Client: The target is the Asp23/Gls24 family envelope stress response protein from Thermotogales: MGNITISDNVISEIAYRSICSVYGVEPDDKEFKKLRKNISVERTPEDNVIINVKLEAPYGENILEFSKNIMKTITENVSQMTEKVVEAVNVVVIGVSEREFNKNS

The starting nanobody is: ELQLVESGGGLVQAGGSLTVSCAASGFTISDFNMGWSRQAPGKERELVAAILLFGNTKYADTVKGRFTISRDNAKNTLYLQMNSLKPEDTAMYYCAKIRGLYTIDNAYWGQGTQVTVSG

Co-folded model of the target and the binder:
């Protein structure tokens, strides 16, 4: 059996799609595509994964609970897809978005 | 524009099987966590099955081993296969689009389809 290497770009894309699902937006959303630039991946010496995310919290939501949901969702998806240990997901809330996100009308 | 339409409910004898379906429109089901909840008269709504963004499944203990959640991405349709049905499974079954990991809070769901298990 040869070797399998999982690139940081793959991990970043899994994180991006995880974030989109928490916001309730499709991955091809024009404004959300820009979020990709705010995701970075680091590796520890043990080849564990650290994911850093800068994002705007949805207006009217509890910022801490929203951020925990982001962290848990990214961790679950990256761990499941790559079988790597996610050592940390660091969320920096850089603002509050006034955009309405999907809810029952 | 967002719609979830459940179908396939009906009357079934205890020990029998039934598949319920959920046709989704206005979004791509594989981009989100999806689930099935149920509510019996006088009871709280409970999440019975979920399929996560990348395909992992979760089940309530009361249905584990008997129910199977699945999706057909080409048809944008979610399914729940229910086997070894019991009278206690009698409920309105709702398809759900879930925001976040495992909760039905802040979820969007359809009108439901009735499943009645007799005997």
């Amino acid at each position: 059996m040869g070797n399998i290497t999982i690139s940081d770009n793959v991990i970043s894309e899994i994180a991006y799609r995880s974030i989109c699902s928490v916001y309730g937006v499709e991955p091809d959303d024009k404004e959300f595509k820009k979020l990709r630039k705010n995701i970075s991946v680091e590796r520890t010496p043990e080849d564990n994964v650290i994911i850093n995310v800068k994002l705007e919290a949805p207006y009217g939501e509890n910022i801490l609970e929203f951020s925990k949901n982001i962290m848990k969702t990214i961790t679950e998806n990256v761990s499941q897809m790559t079988e790597k240990v996610v050592e940390a997901v660091n969320v920096v809330v850089i603002g509050v978005s006034e955009r309405e996100f999907n809810k029952n009308s | 524009e967002l719609q979830l339409v459940e179908s396939g409910g009906g009357l079934v004898q205890a020990g029998g099987s039934l598949t319920v379906s959920c046709a989704a429109s206005g979004f791509t089901i594989s981009d989100f966590n999806m689930g099935w909840s149920r509510q019996a008269p006088g009871k709280e709504r409970e999440l019975v099955a979920a399929i996560l963004l990348f395909g992992n499944t979760k089940y309530a203990d009361t249905v584990k081993g008997r129910f199977t959640i699945s999706r057909d991405n080409a048809k944008n349709t979610l399914y729940l296969q229910m086997n070894s049905l019991k009278p206690e499974d009698t409920a309105m079954y709702y398809c759900a689009k879930i925001r976040g990991l495992y909760t039905i809070d802040n979820a969007y769901w359809g009108q439901g389809t009735q499943v009645t298990v007799s005997g």

Consultant: Every structure and outcome here is a computed estimate, presumably reasonable but not measured.

Client: Numbering each chain sequentially, what does the binder mutation F32L do?

Consultant: It scores below the starting design, our reference until something beats it. In CDR1, F32 rests against target S21, G24, V25 and E26. Leucine yields no reliable binding pose, suggesting that a smaller hydrophobic group cannot replace the ring.

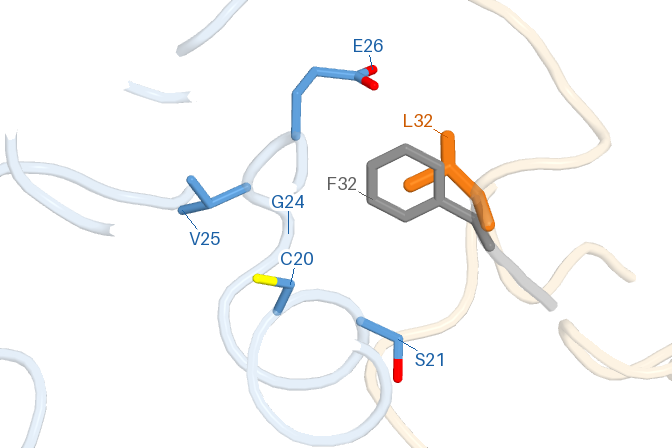
F32L near target S21 and E26, with the old side chain gray, the new one orange and target residues blue. These views use one predicted model apiece and draw its polar contacts as dashes; the discussion ignores those that don't recur across predictions.

Client: What about F32L+L52N+G100Q+Y108S?

Consultant: The modelled interface deteriorates. Besides removing that ring, this round puts polar groups where L52 meets target E76 and Y108 meets target N104, and enlarges a glycine grazing the target. The pose is uncertain, and F32L alone could explain the loss.

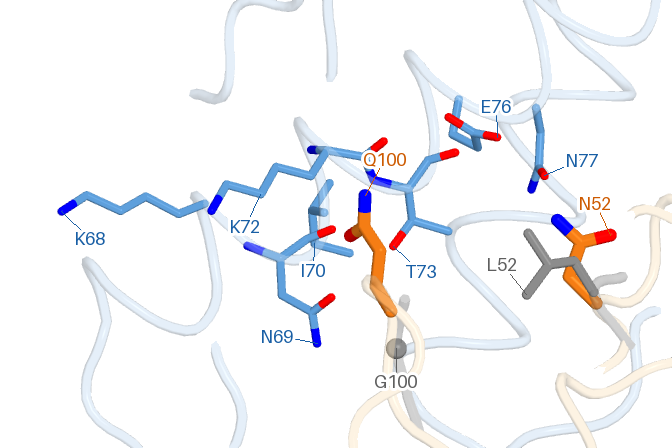
G100Q and L52N, overlaid on the reference pose, with target N69, T73 and E76.

Client: And L53R+N56I+R99L+Y102W?

Consultant: That scores below the reference, with no dependable pose. In CDR3, R99 forms a salt bridge with target E61 and hydrogen-bonds to the backbone of target V22. A leucine side chain can do neither, though the other mutations may contribute.

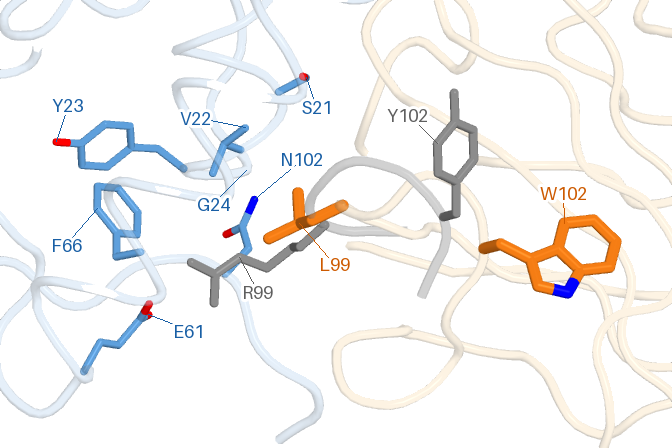
R99L and Y102W, overlaid on the reference pose, with target V22 and E61.

Client: How does S30G+F32D+L101F+Y102T fare?

Consultant: The modelled interface deteriorates, leaving the binder's placement unclear. Aspartate at 32 would replace a packing ring with negative charge near target E26. Repulsion is plausible, but this round isolates nothing.

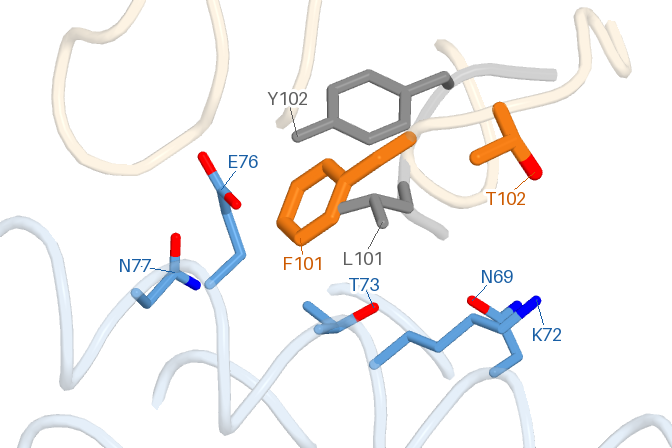
L101F and Y102T, overlaid on the reference pose, with target K72 and E76.

Client: What happens with N56V+L101M?

Consultant: The pair scores below the reference and lacks a trustworthy pose. Valine cannot reproduce the hydrogen bond from N56 in CDR2 to target Q80, while flexible methionine may fit target K72 and E76 less snugly than L101. Either could be responsible.

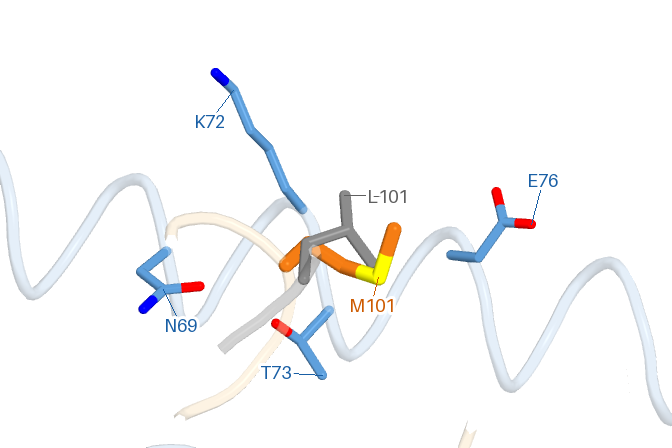
L101M beside target N69, K72, T73 and E76.

Client: And F32T+F54H+Y102N+Y108L?

Consultant: Here the modelled interface deteriorates, and no clear pose emerges. F54 in CDR2 lies against target I14, R17, N77 and M81, a partly hydrophobic patch that may suit histidine poorly. Losing F32 at the same time obscures the cause.

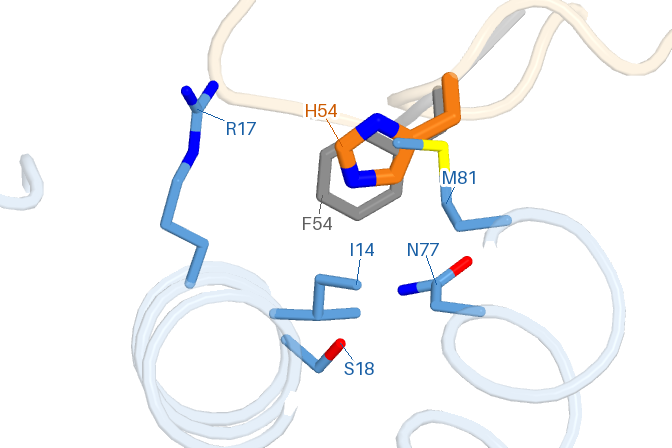
F54H, overlaid on the reference pose, with target I14, N77 and M81.

Client: What does L53K do alone?

Consultant: It scores below the reference. L53 in CDR2 leans on target R17, so lysine would bring positive charges together. That remains an inference, since the variant cannot be placed reliably.

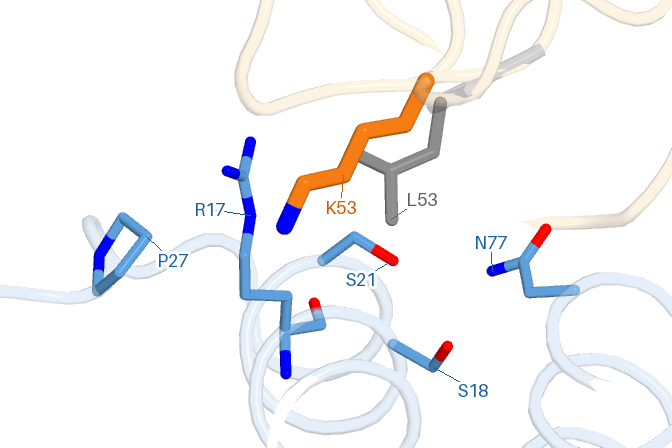
L53K, overlaid on the reference pose, with target R17 and S21.

Client: And L101W?

Consultant: The modelled interface deteriorates. L101 fits against target K72 and E76 while its backbone hydrogen-bonds to target N69. Tryptophan gives no settled pose, perhaps because its double ring is too broad for this spot on the helix.

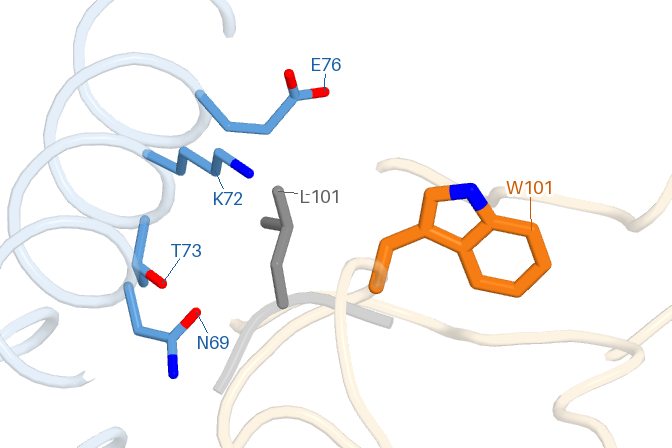
L101W beside target N69, K72, T73 and E76.

Client: How about D31M+K97G+L101Q+Y108T?

Consultant: This combination scores below the reference. Methionine cannot keep the salt bridge from D31 to target R17, and the packing side chains at binder positions 101 and 108 also change. Without a credible pose, the contacts cannot identify the cause.

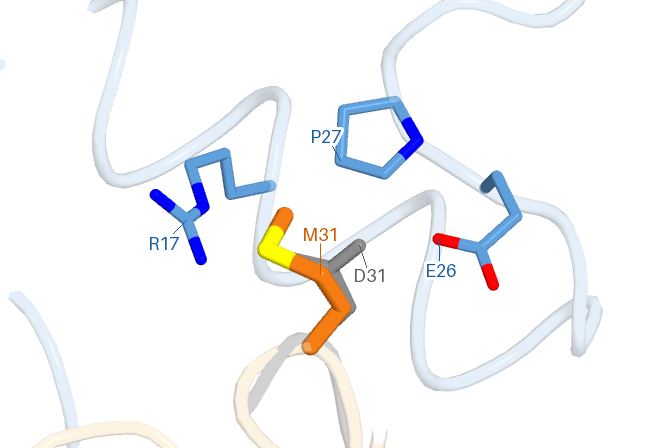
D31M, overlaid on the reference pose, with target R17, E26 and P27.

Client: What about F32N?

Consultant: With it, the modelled interface deteriorates and the pose becomes doubtful. Polar asparagine and hydrophobic leucine both fall short, which suggests that the target surface around G24 and V25 prefers a broad, flat ring.

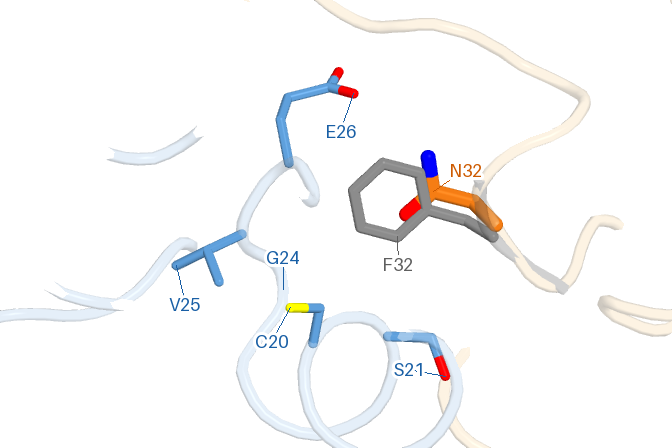
F32N, overlaid on the reference pose, with target S21, G24, V25 and E26.

Client: And D31H+N106G?

Consultant: It scores far above the reference and replaces it. In CDR1, D31 pairs with target R17 but also sits near negatively charged target E26. H31 gives up the salt bridge, hydrogen-bonds to E26 and keeps touching target P27. In CDR3, G106 gains a backbone hydrogen bond to target N102, where asparagine had no lasting contact. Charge relief and glycine's flexibility may both help.

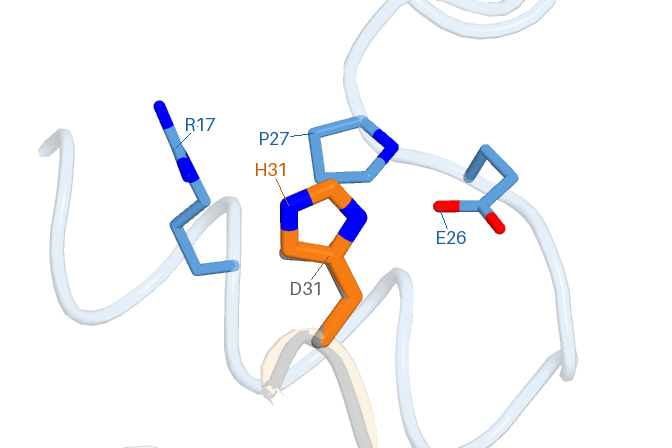
D31H beside target R17, E26 and P27.

Client: From there, what does K97M+R99Y do?

Consultant: The modelled interface deteriorates. Binder position 97 only brushes the target either way. Y99 lies against target V22, E61 and F66 and hydrogen-bonds to E61, but arginine's salt bridge and the bonds to target V22 and N69 disappear. The new packing apparently cannot compensate.

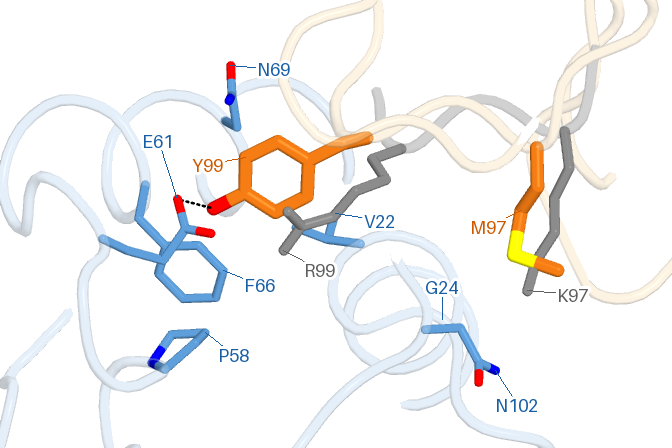
R99Y and K97M with target V22, G24, E61 and F66.

Client: And N33V+L101Y?

Consultant: The modelled interface improves, so both mutations carry forward. In the reference, L101 now packs only against target E76, whereas Y101 also reaches target K72, whose long side chain can support a ring. Binder L53 gains contact with target S21. Position 33 makes no consistent contact, though it could act indirectly.

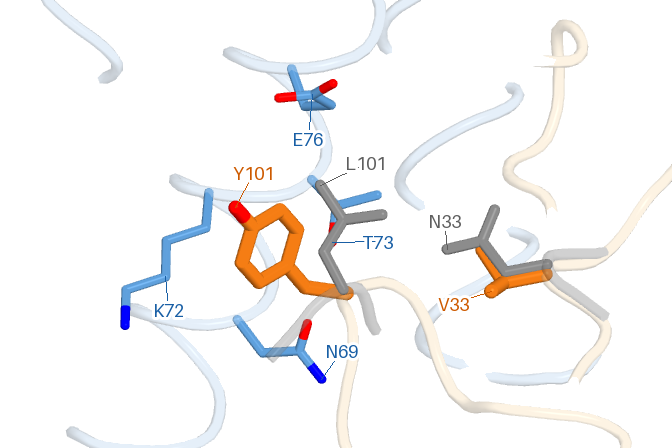
L101Y and N33V with target N69, K72, T73 and E76.

Client: What about F27V+F32N+F54W+Y101F?

Consultant: That scores far below the reference, without a convincing pose. It repeats the unfavorable F32N, and tryptophan may crowd the patch around target I14 and M81 that F54 occupies. Their shares of the loss are unknown.

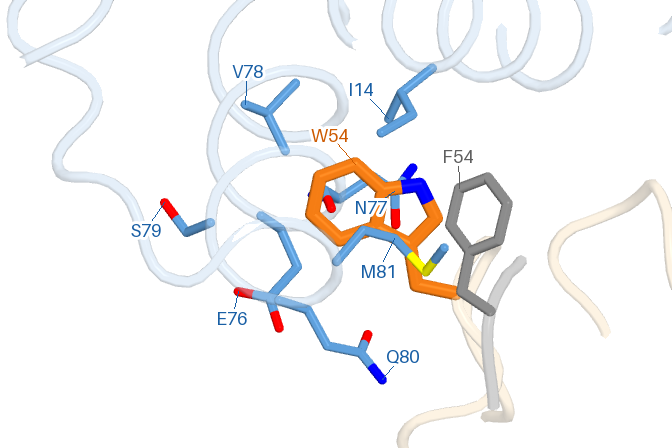
F54W, overlaid on the reference pose, with target I14, N77, Q80 and M81.

Client: How does Y101I fare?

Consultant: It scores above the reference and takes its place. I101 keeps the contacts with target K72 and E76, adds T73, and makes backbone hydrogen bonds to target N69 and T73. Neighboring binder Y102 gains contacts with target K68 and N69. The compact side chain probably lets CDR3 settle closer to the helix.

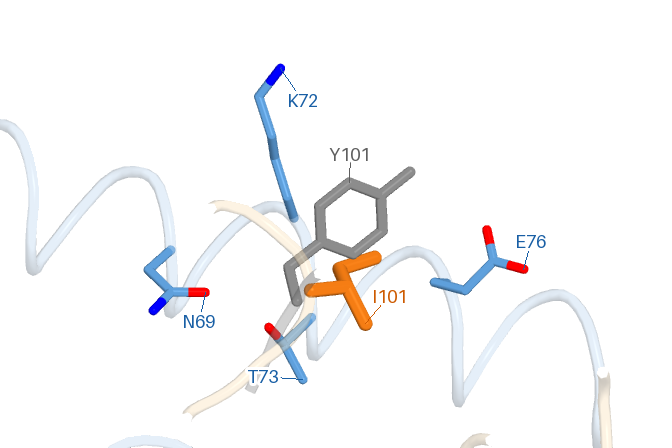
Y101I beside target N69, K72, T73 and E76.

Client: And H31D+Y102T?

Consultant: The modelled interface deteriorates sharply, and the pose is unresolved. Aspartate restores negative charge beside target E26. Threonine is probably too short to replace Y102, which hydrogen-bonds to target E65 and lies along K68, N69 and K72. Both could matter.

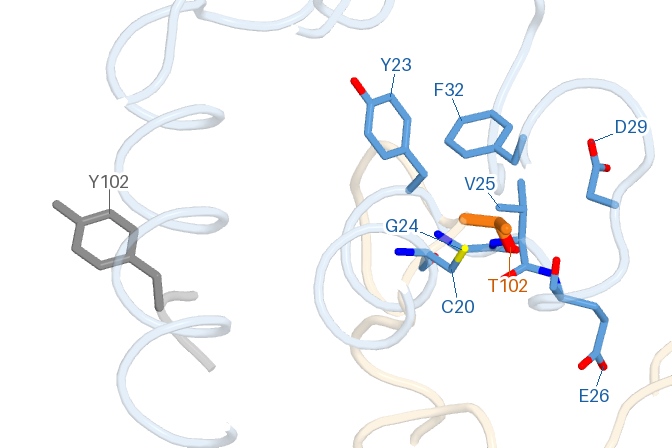
Y102T, overlaid on the reference pose, with target G24, V25 and E26 drawn.

Client: What does F27D+R99I do?

Consultant: It scores far below the reference. Isoleucine cannot supply the salt bridge from R99 to target E61, and aspartate at binder position 27 would add negative charge near target E26. With no secure pose, both explanations are tentative.

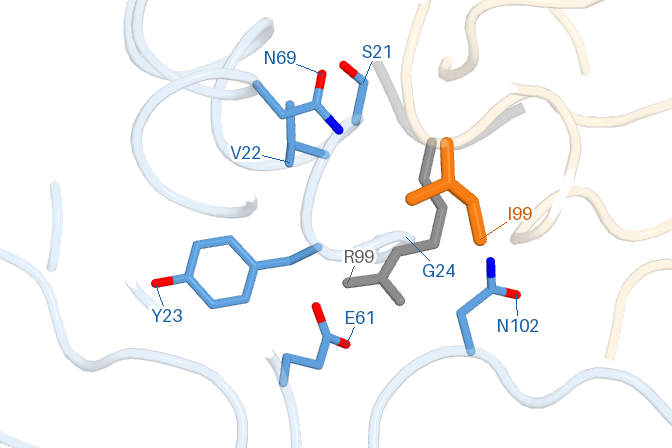
R99I, overlaid on the reference pose, with target V22, E61 and N69.

Client: And H31W+G106S?

Consultant: The modelled interface deteriorates greatly, leaving no reliable placement. Tryptophan may not fit where H31 meets target E26 and P27, while serine may disfavor the backbone shape that lets G106 bond to target N102.

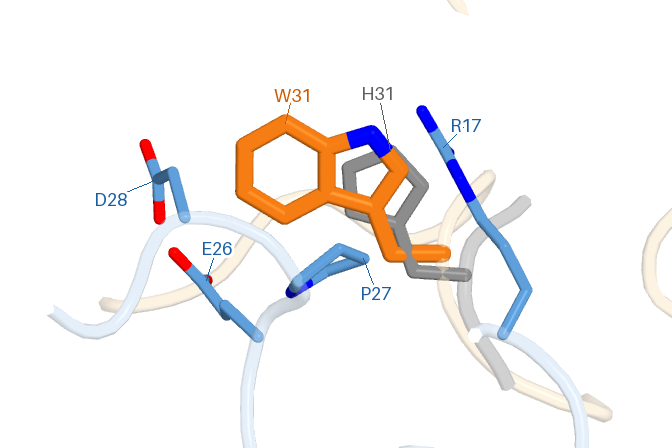
H31W beside target R17, E26, P27 and D28.

Client: What about V33I+I98L+I101Y+Y102D?

Consultant: The modelled interface improves, making this the reference. D102 trades tyrosine's packing and hydrogen bonds for a salt bridge with target K72. Y101 touches target K72 and E76 without isoleucine's backbone bonds, and I33 and L98 only graze the target. Since isoleucine beat tyrosine at 101 in isolation, the accompanying mutations presumably compensate, perhaps through the new charge pair.

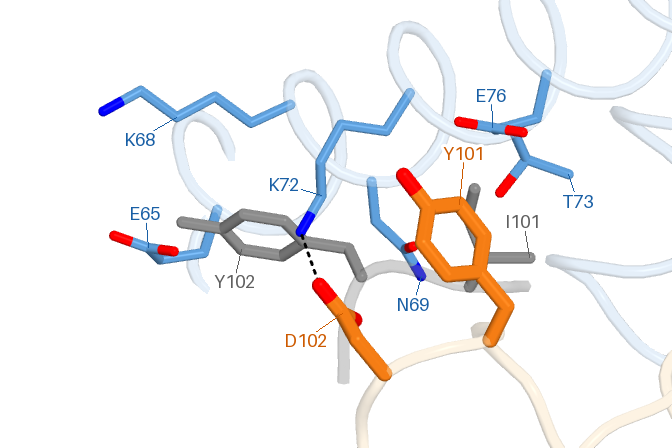
I101Y and Y102D with target E65, K68, N69, K72 and E76.

Client: Which design comes out best overall?

Consultant: That one, which scores far above the start. It carries D31H+N33I+I98L+L101Y+Y102D+N106G: ELQLVESGGGLVQAGGSLTVSCAASGFTISHFIMGWSRQAPGKERELVAAILLFGNTKYADTVKGRFTISRDNAKNTLYLQMNSLKPEDTAMYYCAKLRGYDTIDGAYWGQGTQVTVSG

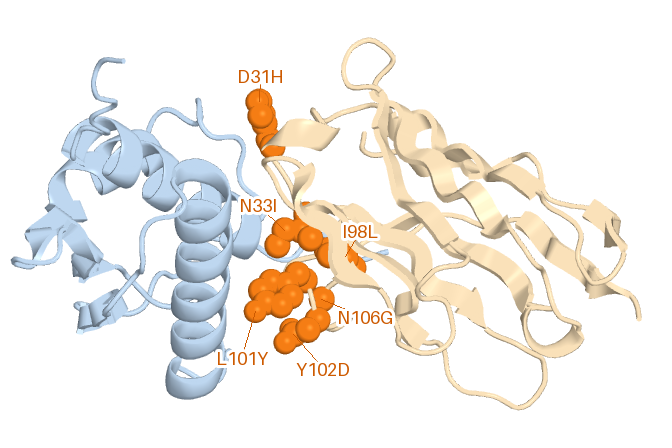
The final complex, with the target pale blue, the binder pale orange and side chains differing from the start as orange spheres.

Client: So what does this target want from a binder?

Consultant: In CDR1, the predictions favor phenylalanine at 32 against target S21 and the G24 to E26 loop, with histidine at 31 hydrogen-bonding to E26. In CDR2, they favor hydrophobic L53 by target R17 and F54 on target I14 and M81, with polar N56 and K58 meeting target E76.

In CDR3, they favor arginine at 99 to reach target E61 and the V22 backbone. Along the target helix bearing K72, binder I101 with Y102 does well, while the best design pairs Y101 with acidic D102. Glycine at 106 may also help.

They argue against smaller residues at binder position 32, positive charge at 53, tryptophan at 101, losing R99, and acids near target E26. Only positions 32, 53 and 101 are tested singly, so the other preferences are less certain.